Nanobody design against the bacillithiol system redox-active protein YtxJ

The starting design was a nanobody (VHH) of 118 residues: EVQLVESGGGLVQPGGSLRLSCAASDYTSSKYSFGWYRQAPGKGREFVAAINPFGQTFYADSVKGRFTISRDNSKNTVYLQMNSLRAEDTAVYYCAAVSLDLPFKTYWGQGTQVTVSS

Its target was YtxJ from an Acidobacteriota bacterium: MTTYQEIESKTKLEELIRSTREHPLLIFKHSNSCGISNRAFDEFQKYLDTPESASVGNYVIVVQNSREASDELERLTGIRHESPQAILVNKGKAIWSDSHMALKKGLLLDALKNLSL

Modelled complex:
Amino acid sequence: MTTYQEIESKTKLEELIRSTREHPLLIFKHSNSCGISNRAFDEFQKYLDTPESASVGNYVIVVQNSREASDELERLTGIRHESPQAILVNKGKAIWSDSHMALKKGLLLDALKNLSL
Amino acid sequence: EVQLVESGGGLVQPGGSLRLSCAASDYTSSKYSFGWYRQAPGKGREFVAAINPFGQTFYADSVKGRFTISRDNSKNTVYLQMNSLRAEDTAVYYCAAVSLDLPFKTYWGQGTQVTVSS
């Protein structure tokens, strides 16, 4: 039911950001030692159970597993790092982001409305 | 609003193949993500495969390498090619369409039964 991939390296992140020239991505930054982030991650998994979530590629950075990927996402998008945080990227640019306790299933679904078709 | 009609289900032996079709009545394929879901008796509905408006495809781990989703815009039809079928693939298969325009809404077909039994 969950269809996400973890981004564990700076190189993989750079590759994925370049691929947004062709298709959008949703990237979730997760801190696995933080209670607020764990709750937001549960909401992200509920989002992944929806048909709507299959409209984009879904990815996770676990900050403890790759600080380099987290730092590179901040550098490439210009969006200050937060944890938890979700960023929708299209054509190399962040077109939506949000963080902390607001990250619920409904907000993640609403973010997809920023996709211009 | 879109209406979806699935076809191509049936009884097949393990290791066999089926192709499911999902015909969409109000088709502007550039605006919809399409997906296949399945529900076995006594279980919740589970994701199988999807194809988005950008041409990306996504698969549940349980079907990767065996199932292929595709679409034919000239026929307003989404396909699920199911190969190497197993008993655990037995389910009602549903087509879904997600509008990424207003209204942001999911539409479901009526389902088609797939039974994998020797």

Every structure here was predicted, and every binding outcome was computed from those structures rather than measured. Residues are numbered sequentially along each chain, not by an antibody scheme, and belong to the binder unless identified as the target's.

The nanobody met the target with CDR2, CDR3 and part of its framework. Framework residues Tyr37 and Trp108 joined Val98 and Thr106 of CDR3 around the target's helical Pro51. Val98 also touched target Glu52, to which Thr106 made a hydrogen bond. Elsewhere in CDR3, Leu100 lay against target Ser55 and Leu117, and Phe104 against target Leu112 and Lys113.

In CDR2, Asn52 hydrogen-bonded to the backbone of target Ser55, and Gln56 to target His23. Phe54 covered target His23, Pro24 and Leu117, while Phe58 rested on target Ala54, Val56 and Gly57. Framework Phe47 reached target Thr3. This design was the first incumbent, meaning the best so far, on which the next changes were made.

1. After Q56S/V98Y, the binder showed a large predicted loss in affinity relative to the incumbent. Serine may have been too short to keep Gln56's hydrogen bond to target His23, and tyrosine put a ring where the compact Val98 had met target Pro51 and Glu52. The variant could not be placed reliably, so both explanations remained inferences.

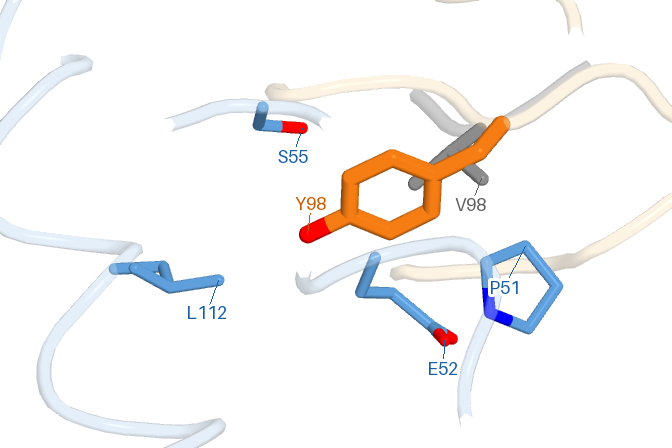
V98Y beside target Pro51, Glu52, Ser55 and Leu112, with the old side chain gray, the new one orange and target residues blue. These views use one predicted model apiece and draw its polar contacts as dashes; the text goes by what most predictions agree on, which may be fewer bonds.

2. According to the prediction, Q56L/F58Y made the binder far worse at holding the target. No dependable arrangement of the complex emerged. Leucine lacked the amide with which Gln56 had bonded to target His23, while tyrosine added a hydroxyl to the ring lying on target Ala54, Val56 and Gly57. Either could have been costly.

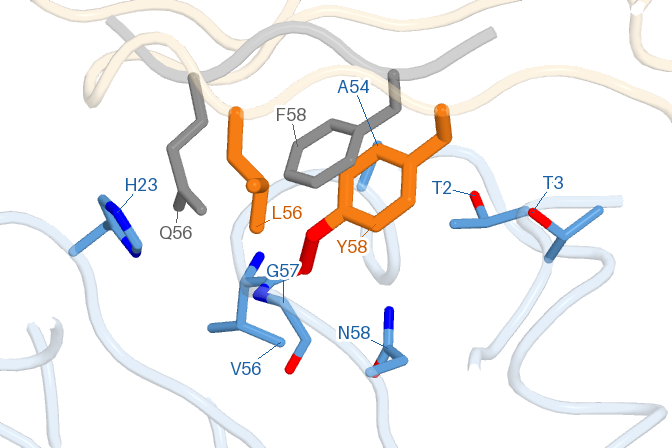
Q56L and F58Y near target His23, Ala54, Val56 and Gly57.

3. As a variant of the incumbent, L100V/F104R was predicted to be a much weaker binder. Valine shortened the side chain that had reached target Ser55 and Leu117. Arginine replaced the ring on target Leu112 and Lys113 with a positive charge, which that lysine might repel. The binding geometry was too uncertain to check this, and the starting design stayed.

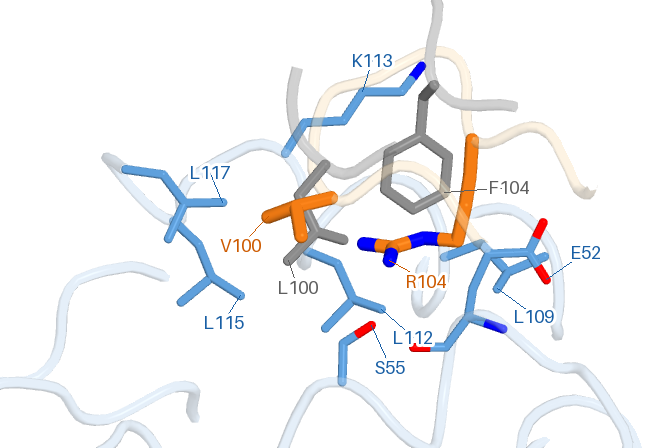
L100V and F104R laid onto the earlier pose, near target Ser55, Leu112, Lys113 and Leu117.

4. With F54Y/T57I, the binder's predicted affinity rose, and this design became the incumbent. Tyr54 kept a ring on target His23 and Pro24 but no longer met target Leu117. Asn52 gained a hydrogen bond to the backbone of target Ala54, while Phe58 lost touch with target Val56. Neither residue at position 57 made lasting contact. A subtle resettling of CDR2 may have helped, but neither change could be credited alone.

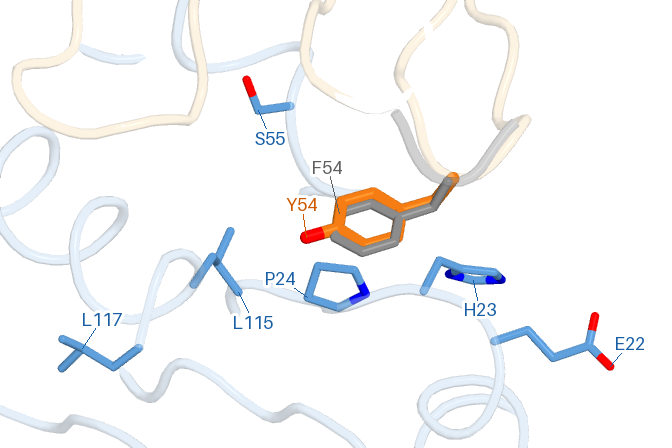
F54Y with target His23, Pro24, Leu115 and Leu117.

5. F58L/V98W came out behind the incumbent in the prediction. Trp98 kept the contacts with target Pro51 and Glu52, reached target Ala54 and hydrogen-bonded to target Ser55, while Leu58 added target Val56. The binder shifted, bringing Phe47 to target Met1 and Ala54 and Gln56 to target Glu22. However, Asn52 lost its packing and its hydrogen bonds to the target backbone, which may have been worth more than the new contacts.

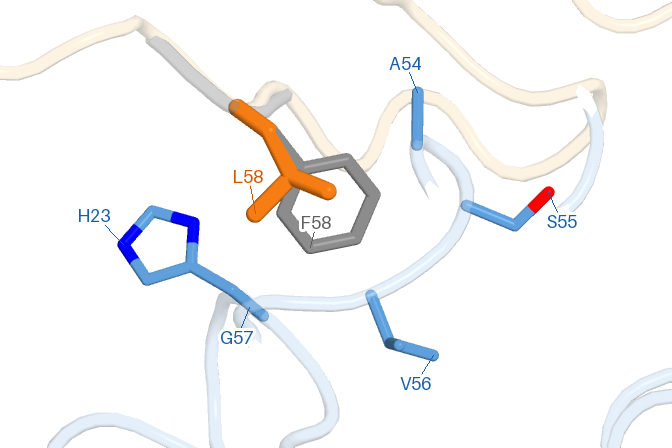
F58L near target Ala54, Val56 and Gly57, with the old binder laid onto the new pose.

6. After N52Q/F104G, computed affinity fell far below the incumbent's, and the model found no convincing placement. Glutamine's extra methylene could have carried the amide out of register with the backbone of target Ala54 and Ser55. Glycine removed the side chain that, in the incumbent, covered target Glu52, Leu112 and Lys113, and it may also have loosened CDR3.

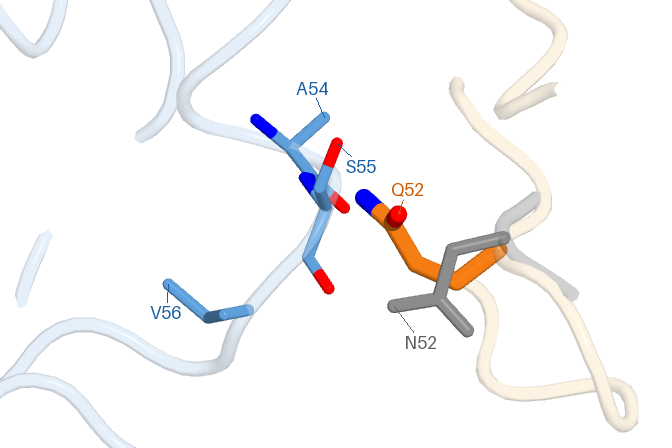
N52Q laid onto the earlier pose, beside target Ala54, Ser55 and Val56.

7. The prediction was that Y54S/F58W left the binder much less able to hold the target. Serine offered little to replace the ring against target His23 and Pro24, and tryptophan may have been too bulky for Phe58's place on target Ala54 and Gly57. Without a trustworthy structure, neither idea could be confirmed.

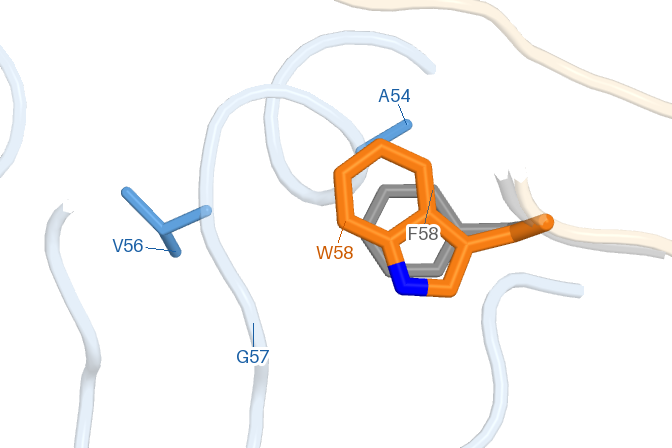
F58W laid onto the earlier pose, beside target Ala54, Val56 and Gly57.

8. The L100R/L102I variant was modelled as a weaker binder than the incumbent. Arg100 preserved the backbone hydrogen bond that Leu100 made to target Ser116, but Ile102 did not maintain Leu102's contact with target Lys113. Isoleucine branches closer to the backbone than leucine, so equal size need not mean equal reach. The added charge at position 100 may also have contributed.

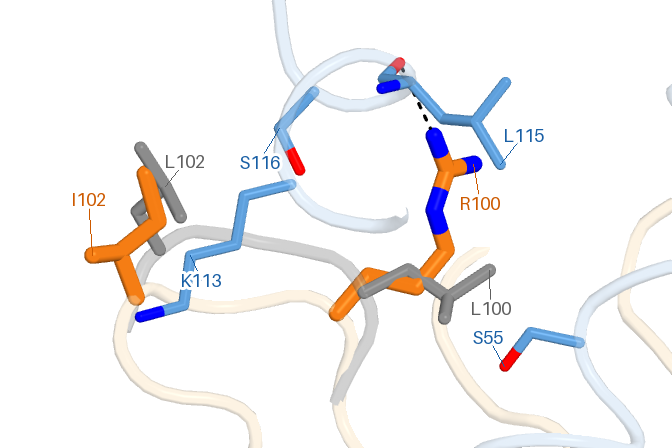
L100R and L102I with target Ser55, Lys113, Leu115 and Ser116.

9. When the binder carried S33T/V-for-Phe104 (S33T/F104V), its computed affinity rose, and both changes were carried forward. In CDR1, Ser33 had only grazed target Ala54 and Ser55, whereas Thr33 sat against both and hydrogen-bonded to the latter. Threonine's extra methyl plausibly filled space and oriented the hydroxyl. The smaller Val104 kept target Lys113 but gave up target Glu52 and Leu112, so it may have been merely tolerated. Elsewhere, Leu100 gained target Leu115 and Phe58 lost target Gly57.

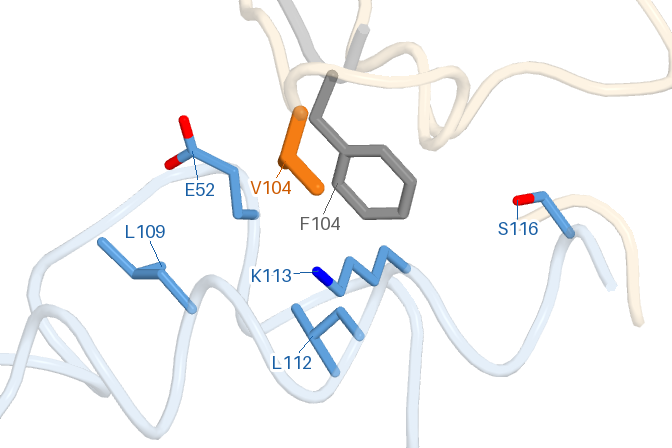
F104V near target Glu52, Leu112 and Lys113.

10. If tested, Y54R/L100T was expected to finish far behind the incumbent. A flexible, charged side chain replaced the ring on target His23 and Pro24, and a short polar one replaced the leucine against target Ser55 and Leu115. Lost nonpolar packing was a reasonable explanation, although the binder's position could not be established.

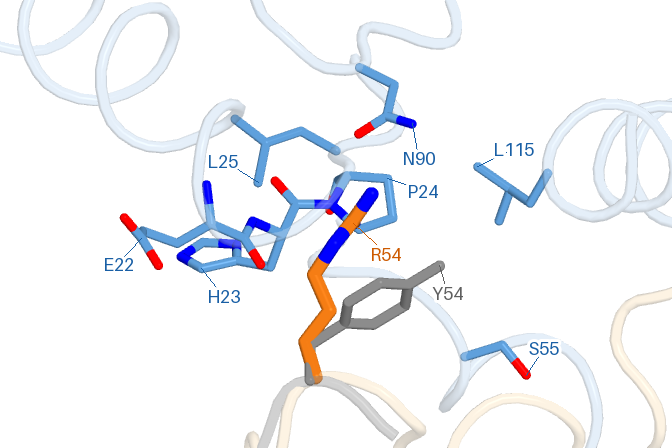
Y54R laid onto the earlier pose, near target Glu22, His23, Pro24 and Leu115.

11. After Y54W/V104I, the binder showed a predicted gain in affinity and became the incumbent. Trp54 stayed on target His23 and Pro24 and extended to target Leu115, which Leu100 relinquished. Ile104, one carbon larger than valine, held target Lys113 and recovered target Leu112. Phe58 also regained target Gly57. Each enlarged side chain thus reached a target leucine, suggesting that better hydrophobic burial lay behind their joint gain.

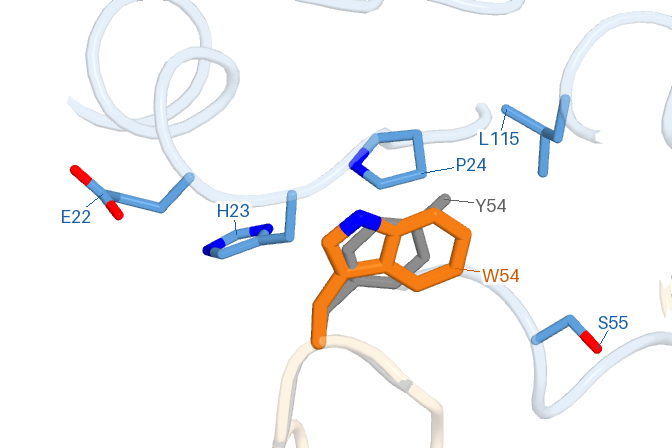
Y54W with target His23, Pro24 and Leu115.

12. According to the prediction, Y59H/D101S made the binder neither appreciably better nor worse at holding the target, and the incumbent was retained. His59, like Tyr59, only brushed target Thr3, and Ser101 dropped Asp101's marginal contact with target Ser116. Both positions appeared peripheral. Asn52 also lost its hydrogen bond to the backbone of target Ala54, which suggested that this particular bond was dispensable.

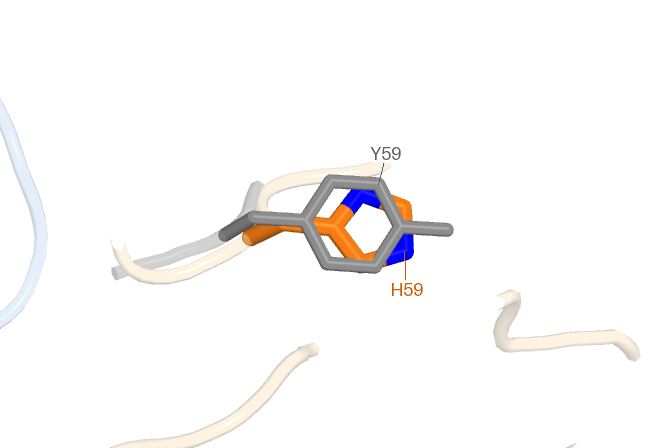
Y59H, with no target residue close enough to be drawn.

13. Compared with the incumbent, A50P/I104S was a far weaker binder in the model. Pro50 pressed on target Ala54, which Ala50 had scarcely reached, but Ser104 lost the hold on target Leu112 and Lys113. The binder moved: Phe47 came onto target Pro51 as Tyr37 and Trp108 left it, and Thr106 lost its hydrogen bond to target Glu52. The disruption therefore spread well beyond the changed positions.

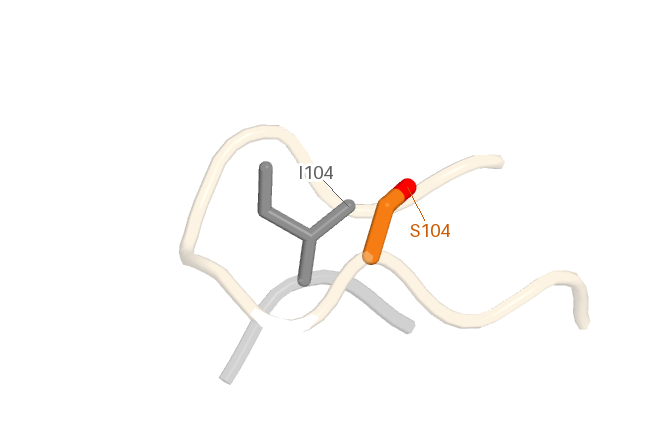
I104S, with the old binder laid onto the new pose and no target residue near enough to draw.

14. With T33P/L100W, the binder's expected affinity fell sharply. Proline had no hydroxyl to reproduce Thr33's hydrogen bond to target Ser55 and could have strained the backbone. Tryptophan might have crowded that same serine, where Leu100 had rested. No reliable complex was obtained to distinguish these possibilities.

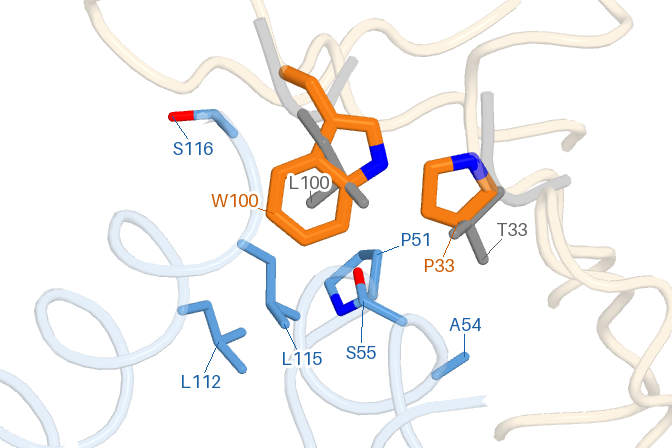
T33P and L100W near target Ala54, Ser55, Leu115 and Ser116.

15. N52H/Y59F was predicted to come out far behind the incumbent, with no well-defined binding mode. Tyr59 lay at the fringe, near target Thr3, and had tolerated histidine, so suspicion fell mainly on position 52. A rigid imidazole probably could not reproduce asparagine's hydrogen bonds to the backbone of target Ala54 and Ser55, though that change was not tried alone.

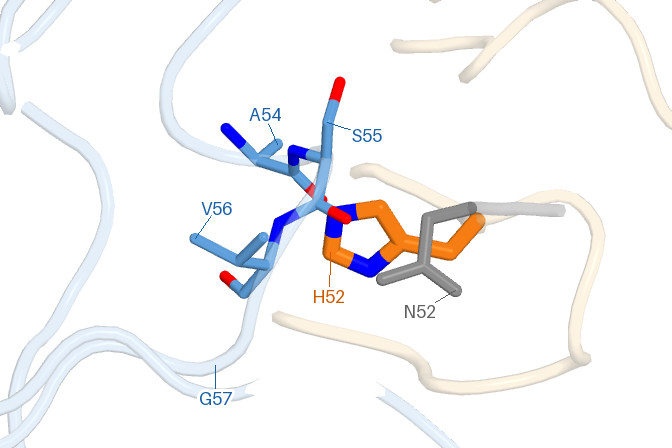
N52H laid onto the earlier pose, beside target Ala54, Ser55, Val56 and Gly57.

16. After A50L/I104Q, the binder showed a large computed loss in affinity relative to the incumbent. Leucine may have overfilled the space between Ala50 and target Ala54, while glutamine put a polar amide where Ile104 had lain against target Leu112 and Lys113. The model could not settle how this variant sat.

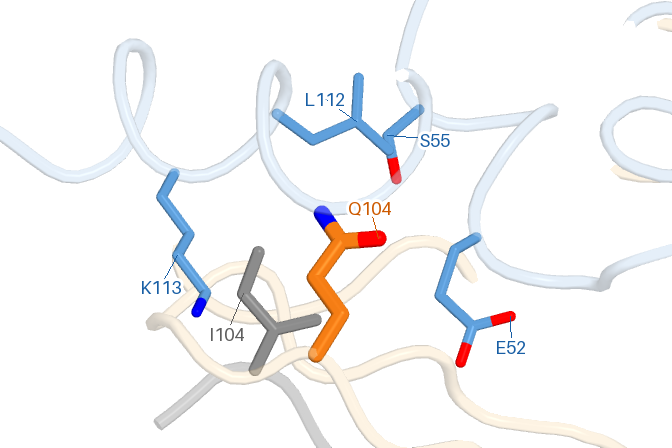
I104Q laid onto the earlier pose, near target Glu52, Leu112 and Lys113.

17. By the prediction, A50P/V98D made the binder far worse at holding the target. Aspartate brought a negative charge to Val98's site on target Pro51 and Glu52, where both burial and repulsion by the glutamate could be costly. Proline, near target Ala54, may have distorted the binder's backbone. Again, no credible placement was available to check either reading.

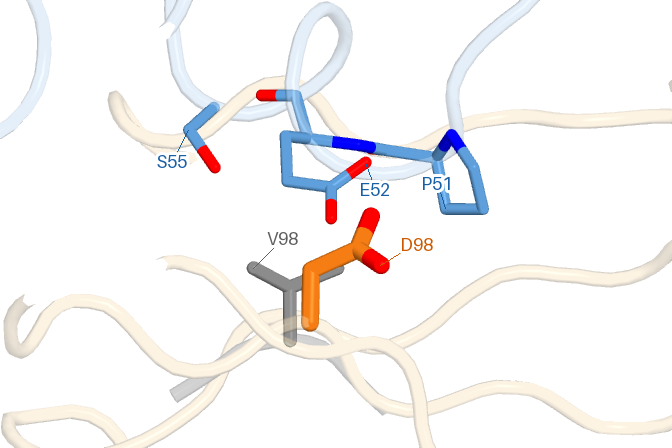
V98D laid onto the earlier pose, beside target Pro51, Glu52 and Ser55.

The best design overall was design 11, which carried S33T/F54W/T57I/F104I relative to the start. It was predicted to bind far better than the starting design, and its interface was modelled with confidence.

Its sequence was: EVQLVESGGGLVQPGGSLRLSCAASDYTSSKYTFGWYRQAPGKGREFVAAINPWGQIFYADSVKGRFTISRDNSKNTVYLQMNSLRAEDTAVYYCAAVSLDLPIKTYWGQGTQVTVSS

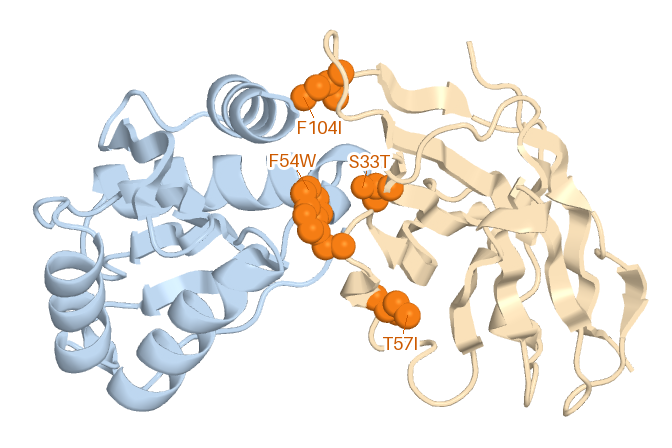
The whole final complex, with the target pale blue, the binder pale orange and side chains that differ from the start as orange spheres.

For this target, the predictions favored hydrophobic packing around a few closely fitted polar groups. Tyr37, Val98, Thr106 and Trp108 surrounded target Pro51, with Thr106 bonding to target Glu52. Target Ala54 and Ser55 were best served by the short polar side chains of Thr33 and Asn52, with Phe58 and Leu100 packed alongside. The target's His23 and Pro24 suited an aromatic residue at binder position 54, where tryptophan also reached target Leu115, and Gln56 supplied a hydrogen bond to the histidine. The target helix bearing Leu112 and Lys113 suited a hydrophobic residue such as isoleucine at binder position 104, supported by Leu102.

The predictions disfavored designs that replaced Asn52, Gln56, Phe58 or Leu100, removed the ring at position 54, enlarged Ala50, or put proline at position 33. They also went against an aromatic or acidic residue at position 98, and glycine or a polar or charged residue at 104. Because the changes came in pairs, each of these preferences remained an inference about a single position.